Target, a zinc/iron-chelating domain-containing protein from Pseudomonadota: MSMHRPRAIADPHDPPQRRPRMLHRRQPLRFECTQCGRCCTGGGDYYVFVNDAEAEQIHRHLGLSQSWFRRRYLARTASGERVLASHSDGRCTFLEDDGRCRVYDARPTQCQTYPFWPELLRGATAWEKERRRCEGIGHGPIVPVARIDAALALFKEPDAG

Starting design, a 72-residue minibinder: SEEEIREVEKRMQELQREFDREYVRYFEQIRNAKSPEERRRLKKELRKMEKEFDREFYALIDRYAELRRQLQ

Predicted starting complex, target first:
């Protein structure tokens, strides 16, 4: 297949000519979360965006009122987006010393769908870079394409709050 | 009892205020540190303090939830 097909104005009925299929449609992907905690240690590279429903899910899981939760466990980016708080070293507020997440069963959608995000699935380079960080990537069972598509359908641009 | 729940909430508020004050103190000390070694030491102490407050705060949350179940 030629990668040098001339660019043209896309016919609205044709797929985009310069957008390759996402990685999971080109090769099988393995993943199994080991709760290693490395995705929670992004050092400012990752914000965990939280909408109102996700925040409610977490504070109910904790047994904490909304007002206590917002004060203790939420923060805002410089652009006003609502995110989970981080410790002073950039670790997620819910990351425990053993790498487990205190609120694993109530994780926001962003964390539940990891690593099946559009930016990680756009090509092998992004996926391999993330594999070096997350020990579960490339291990465990092959994840069915339908499950990855379901995760992508849940994924939205990170909510501002 | 309802009194016990109010007491746990009061302690949660006091702990939050203590954490906020200590965080500001550490932040100022780190900003004013006289050497890279002192700055690294202070950052380690801050992380340790953060973990200690988290453990105490989670214990209060667990106590709060238990007391509410007992009222039912």
């Amino acid at each position: 297949m030629s990668m040098h097909r001339p660019r043209a104005i896309a016919d609205p009925h044709d797929p985009p000519q310069r957008r390759p299929r996402m990685l999971h449609r080109r090769q099988p992907l393995r993943f199994e979360c080991t709760q290693c905690g490395r995705c929670c240690t992004g050092g400012g590279d990752y914000y965990v965006f939280v909408n109102d429903a996700e925040a409610e899910q977490i504070h109910r899981h904790l047994g904490l009122s909304q007002s206590w939760f917002r004060r203790r466990y939420l923060a805002r980016t410089a652009s006003g987006e609502r995110v989970l708080a981080s410790h002073s070293d950039g670790r997620c507020t819910f990351l425990e010393d053993d790498g487990r997440c205190r609120v694993y069963d109530a994780r926001p959608t962003q964390c539940q769908t990891y690593p099946f995000w559009p930016e990680l699935l756009r090509g092998a380079t992004a996926w391999e870079k993330e594999r070096r960080r997350c020990e579960g990537i490339g291990h465990g069972p092959i994840v069915p394409v339908a499950r990855i598509d379901a995760a992508l359908a849940l994924f939205k641009e990170p909510d501002a709050g | 009892s309802e009194e016990e729940i109010r007491e746990v909430e009061k302690r949660m508020q006091e702990l939050q205020r203590e954490f906020d004050r200590e965080y500001v103190r550490y932040f100022e000390q780190i900003r004013n540190a006289k050497s890279p070694e002192e700055r690294r030491r202070l950052k380690k102490e801050l992380r340790k303090m953060e973990k200690e407050f988290d453990r105490e705060f989670y214990a209060l949350i667990d106590r709060y939830a238990e007391l509410r179940r007992q009222l039912q």

The target site combines helical residues, including Leu62, Trp68, Arg71, Arg72 and Tyr73, with loop residues, including Leu64, His87, Ser88, Asp97 and Arg102. The binder meets it with two helices. All structures and outcomes here are computed, with no affinity measurements behind them. Each mutant is built from, and compared with, the best design so far, called the incumbent.

## Mutant 1

The binder's Gln16, in helix 1, grazes target Arg71 and Arg72. Does proline in place of Gln16 damage binding?

Result: It does; predicted binding suffers greatly. No reliable pose emerges, probably because proline disrupts the helix.

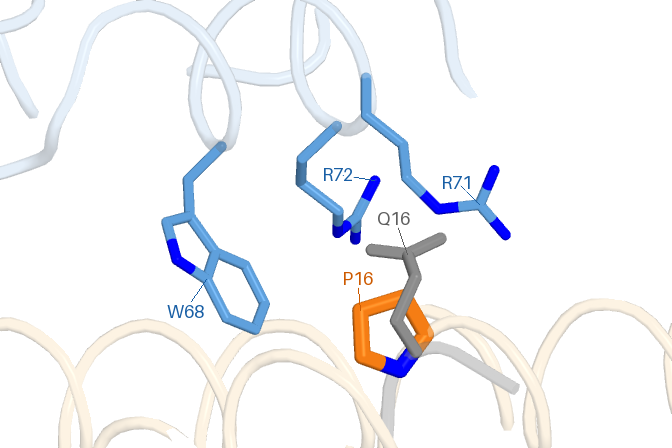
Proline in place of Gln16, overlaid on the earlier pose near target Trp68, Arg71 and Arg72, with the old side chain gray, the new one orange and target residues blue. Each close-up shows one of several predicted models, with close polar atoms joined by dashes; the discussion ignores those that don't recur across predictions.

## Mutant 2

True or false: at the same spot, would asparagine in place of Gln16 favor binding?

Result: False; it is predicted to disfavor binding strongly. The pose is again uncertain. Asparagine's shorter reach and weaker helix preference may be responsible.

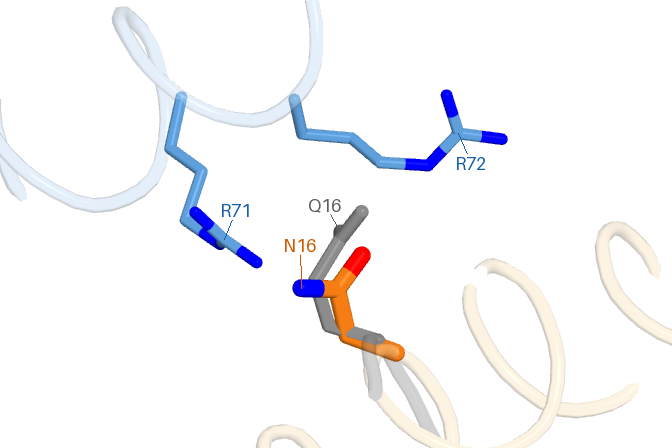
Asparagine in place of Gln16, overlaid on the earlier pose near target Arg71 and Arg72.

## Mutant 3

The binder's Ile61, in helix 2, rests against target Leu64 and Tyr73. Can valine in place of Ile61 be regarded as beneficial?

Result: No, it is modelled as detrimental. The placement becomes doubtful, suggesting that this hydrophobic patch needs isoleucine's extra carbon.

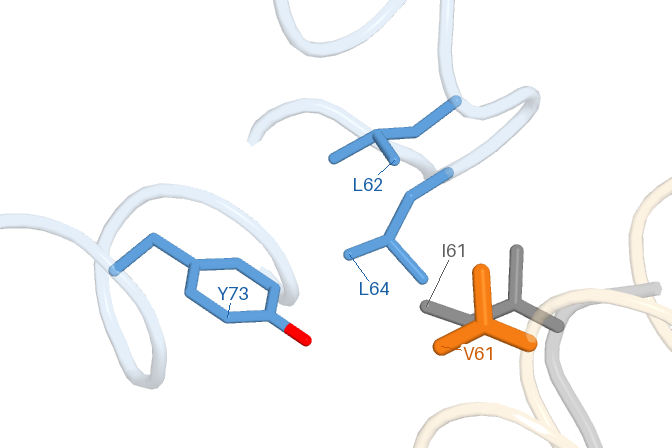
Valine in place of Ile61, with target Leu62, Leu64 and Tyr73.

## Mutant 4

The binder's Arg55, in helix 2, forms a salt bridge with target Asp97. How does histidine in place of Arg55 affect the favorability of binding?

Result: It is essentially unaffected in the prediction, so the incumbent stays. His55 finds no lasting partner, while binder Arg47 shifts its packing from target Asp89 to His87 and nears Arg91. The lost bridge may be dispensable because binder Lys51 also pairs with Asp97.

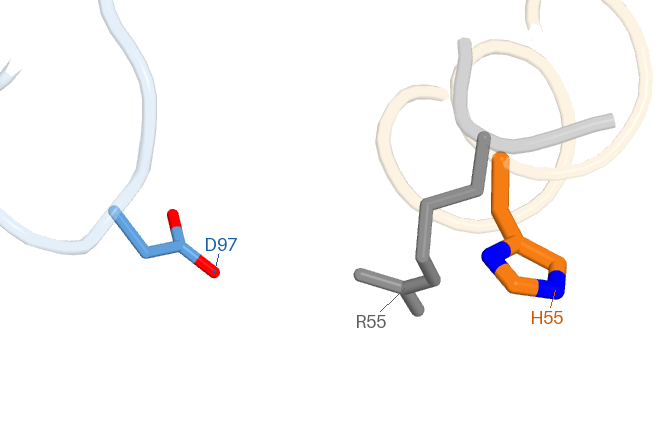
Histidine in place of Arg55, with target Asp97.

## Mutant 5

The binder's Glu9, in helix 1, lightly brushes target Trp68. Does isoleucine in place of Glu9 damage binding?

Result: It does; computed binding suffers badly. No dependable pose is found, and so faint an original contact does not explain the loss.

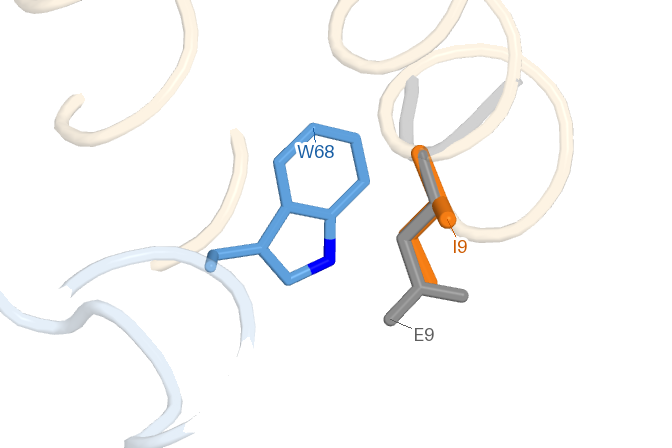
Isoleucine in place of Glu9, overlaid on the earlier pose near target Trp68.

## Mutant 6

The binder's Tyr58, in helix 2, lies against target Arg102. True or false: would tryptophan in place of Tyr58 favor binding?

Result: False; it is expected to disfavor binding sharply. The complex cannot be modelled with confidence. The larger ring may not fit where tyrosine does.

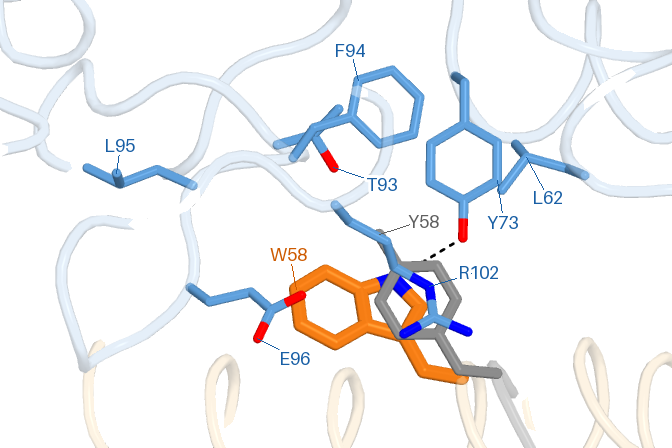
Tryptophan in place of Tyr58, with target residues including Tyr73, Phe94 and Arg102.

## Mutant 7

The binder's Glu50, in helix 2, touches target His87 and hydrogen-bonds to the side chain and backbone of Ser88. Can aspartate in place of Glu50 be regarded as beneficial?

Result: No, it is predicted to be highly detrimental. The pose is unresolved. Aspartate keeps the charge but is probably too short to reach the loop.

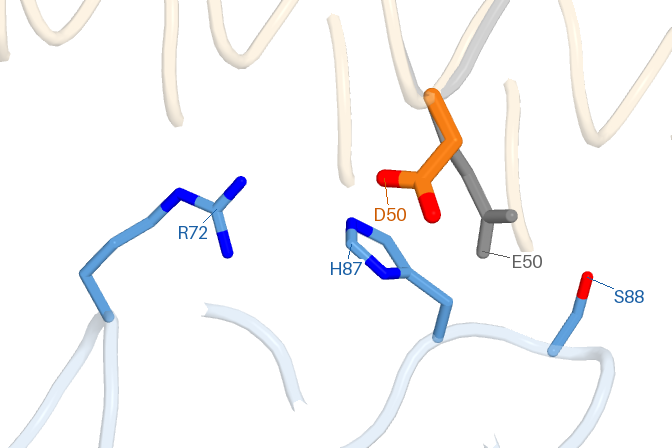
Aspartate in place of Glu50, overlaid on the earlier pose near target Arg72, His87 and Ser88.

## Mutant 8

The binder's Phe57, in helix 2, leans on target Trp68 and Arg72. How does glutamine in place of Phe57 affect the favorability of binding?

Result: It goes down steeply in the prediction, with no trustworthy pose. A polar amide likely cannot replace the ring's broad face against tryptophan and arginine.

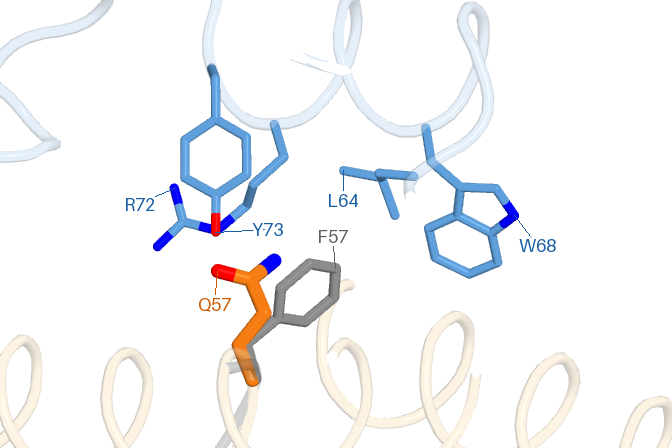
Glutamine in place of Phe57, overlaid on the earlier pose near target Leu64, Trp68, Arg72 and Tyr73.

## Mutant 9

Does glycine in place of Tyr58, the binder's ring beside target Arg102, damage binding?

Result: It does; predicted binding suffers severely. The placement is unreliable. Glycine presumably both removes the packing surface and loosens the helix.

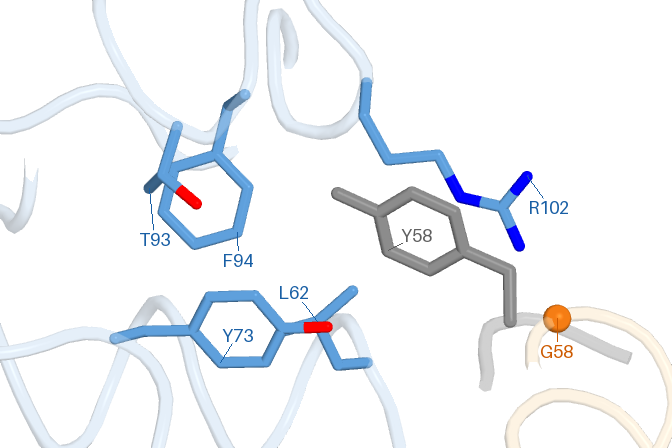
Glycine in place of Tyr58, overlaid on the earlier pose near target Tyr73, Phe94 and Arg102.

## Mutant 10

The binder's Tyr23, in helix 1, sits against target Ser88. True or false: would glutamine in place of Tyr23 favor binding?

Result: True, as predicted, and this mutant becomes the incumbent. Gln23 makes no persistent target contact, but binder Phe27 now meets Ser88. Binder Arg47 loses its packing against target Asp89 and approaches Arg91. Removing the bulky tyrosine may let the loop settle against Phe27.

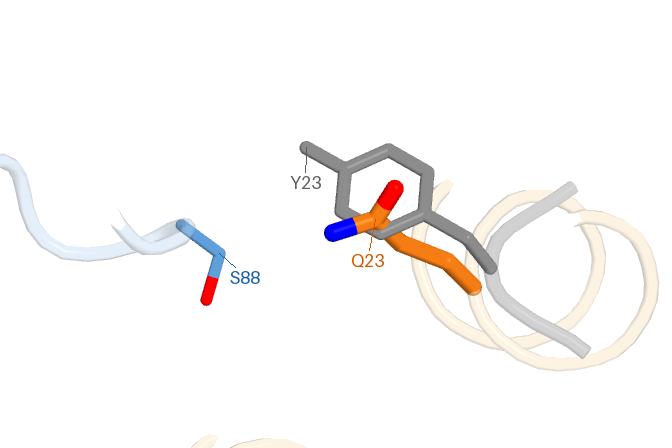
Glutamine in place of Tyr23, with target Ser88.

## Mutant 11

The binder's Ile61 now nestles against target Leu62, Leu64 and Tyr73. Can alanine in place of Ile61 be regarded as beneficial?

Result: No, it is computed to be very detrimental, and no firm pose appears. As with valine, a smaller side chain probably leaves the hydrophobic patch underfilled.

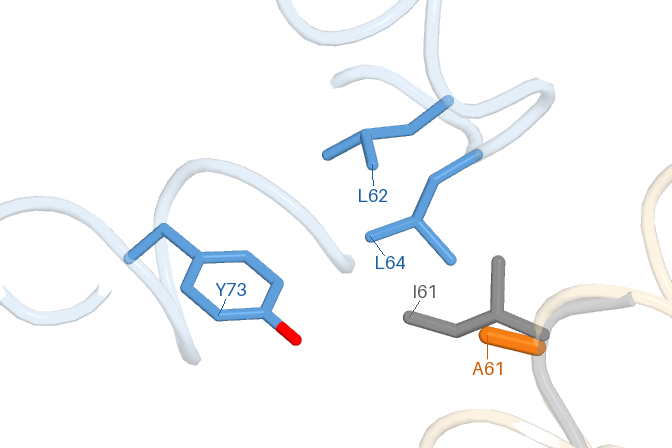
Alanine in place of Ile61, overlaid on the earlier pose near target Leu62, Leu64 and Tyr73.

## Mutant 12

The binder's Phe27, in helix 1, touches target Ser88, and its Asp62, in helix 2, pairs with target Arg102. How do serine in place of Phe27 and phenylalanine in place of Asp62 together affect the favorability of binding?

Result: It goes far down in the prediction, and the pose is uncertain. Losing the ring, the salt bridge or both could be the cause.

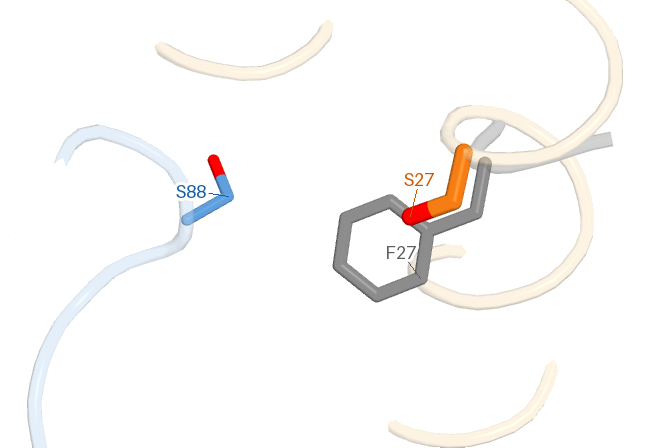
Serine in place of Phe27, with target Ser88.

## Mutant 13

The binder's Phe53, in helix 2, presses against target Arg72. Does tryptophan in place of Phe53 damage binding?

Result: It does; modelled binding suffers heavily. Trp53 holds no steady contact with the target, perhaps because it is too bulky to sit beside Arg72. New hydrogen bonds from binder Tyr58 and Arg68 to the backbone of target Thr93 and Gly63, respectively, do not compensate.

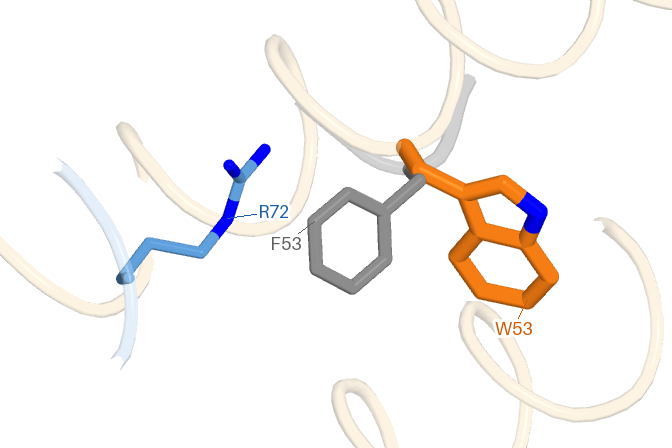
Tryptophan in place of Phe53, with target Arg72.

## Mutant 14

The binder's Gln13, in helix 1, contacts target Trp68, while its Lys48, in helix 2, has no stable target partner. True or false: would aspartate in place of both Gln13 and Lys48 favor binding?

Result: True in the prediction, and both substitutions enter the incumbent. Asp13 keeps the Trp68 contact and adds a salt bridge to target Arg71, while Asp48 remains unengaged. Binder Arg17 now lies near the like-charged Arg71, and binder Arg47 leaves target Asp89 and Arg91. Added negative charge plausibly suits this arginine-rich site, but neither substitution can be credited alone.

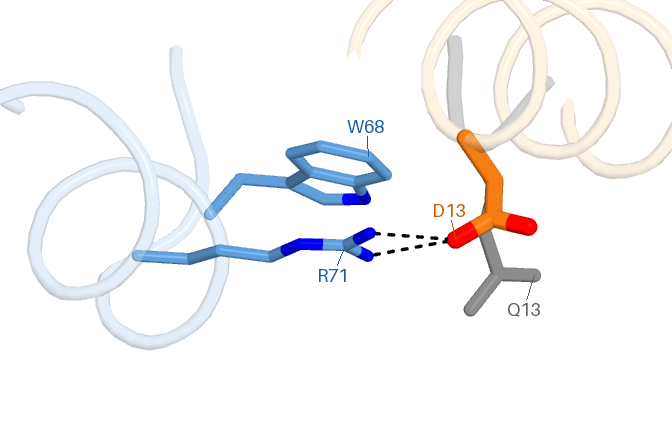
Aspartate in place of Gln13, with target Trp68 and Arg71.

## Mutant 15

The binder's Tyr58 still rests on target Arg102. Can aspartate in place of Tyr58 be regarded as beneficial?

Result: No, it is predicted to be detrimental. Asp58 stays against Arg102, forms salt bridges with it and target Arg72, and hydrogen-bonds to target Tyr73, while binder Lys51 loses its bridge to Asp97. The new polar contacts apparently do not repay the loss of that bridge and the tyrosine ring.

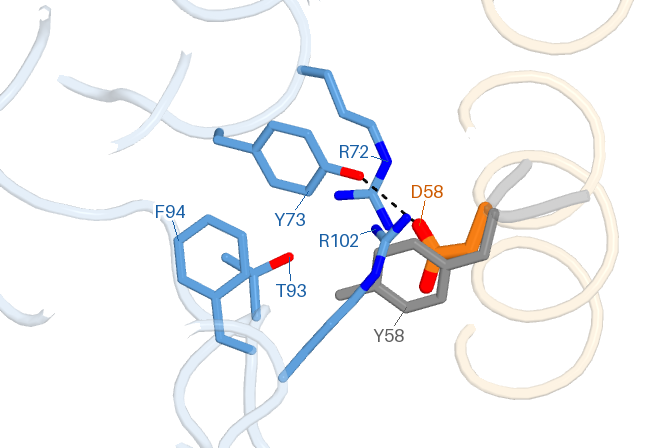
Aspartate in place of Tyr58, with target Arg72, Tyr73 and Arg102.

## Mutant 16

In helix 2, the binder's Tyr58 meets target Arg102 and its Tyr64 meets target Leu64. How do isoleucine in place of Tyr58 and threonine in place of Tyr64 together affect the favorability of binding?

Result: Computed favorability goes down markedly. Ile58 still touches Arg102, but Thr64 only skims target Gly63. Reduced hydrophobic cover may contribute, though the two effects cannot be separated.

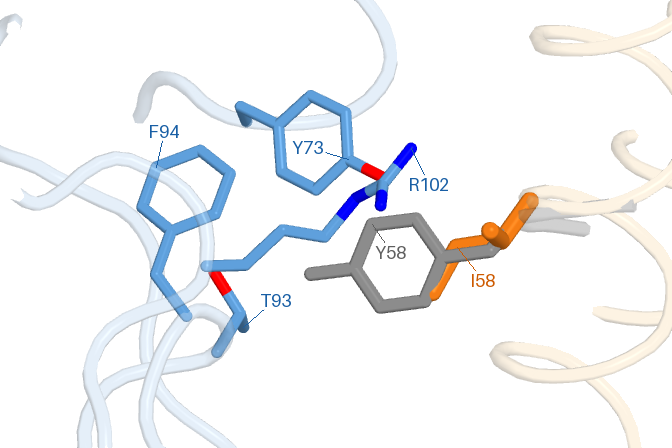
Isoleucine in place of Tyr58, with target Tyr73, Phe94 and Arg102.

## Mutant 17

The binder's Gln16 only grazes target Arg71 and Arg72. Does methionine in place of Gln16 damage binding?

Result: It doesn't; predicted binding improves, and this mutant becomes the incumbent. Met16 lies against target Trp68, Arg71 and Arg72. Binder Glu9 gains a hydrogen bond to Trp68 and binder Tyr64 settles against it, while Asp13 and Phe57 lose touch with that ring. Unlike proline or asparagine, methionine is long and suits a helix, which likely lets it cover the ring and the arginines' nonpolar stems.

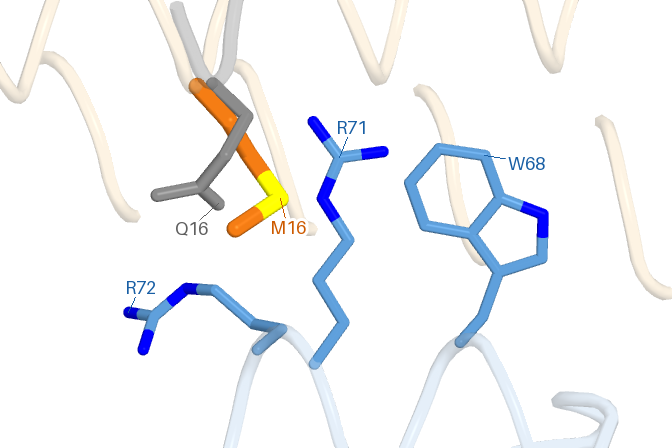
Methionine in place of Gln16, with target Trp68, Arg71 and Arg72.

## The overall best design

Mutant 17 carries Asp13, Met16, Gln23 and Asp48. It is predicted to bind far better than the starting design, with a confidently modelled interface.

Final sequence: SEEEIREVEKRMDELMREFDREQVRYFEQIRNAKSPEERRRLKKELRDMEKEFDREFYALIDRYAELRRQLQ

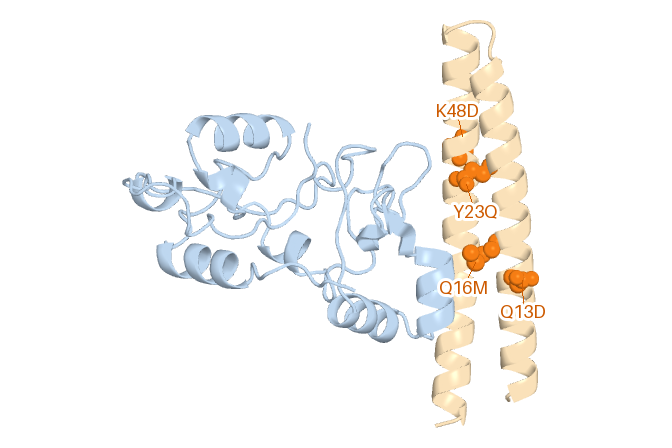
The final complex, with the target pale blue, the binder pale orange and side chains that differ from the start as orange spheres.

## What this target wants

The predictions favor nonpolar cover over the target's helical patch: binder Met12, Met16 and Tyr64 on Trp68, Phe53 and Phe57 on Arg72, and Ile61 on Leu62, Leu64 and Tyr73. At binder position 58, beside target Arg102, tyrosine fares best of the residues tried.

Around this core, the favored design pairs binder Asp13, Asp54 and Asp62 with target Arg71, Arg72 and Arg102, respectively, and binder Lys51 with target Asp97. Binder Glu9 hydrogen-bonds to target Trp68. The target's Ser88 is met by the long reach of Glu50 and by Phe27, with glutamine preferred to tyrosine at binder position 23.

In the binder, the predictions disfavor shortening residues 50 or 61, enlarging 53 or 58 to tryptophan, and giving up the rings at 57 or 58, even when Asp58 adds salt bridges. They also disfavor isoleucine at 9 and proline or asparagine at 16.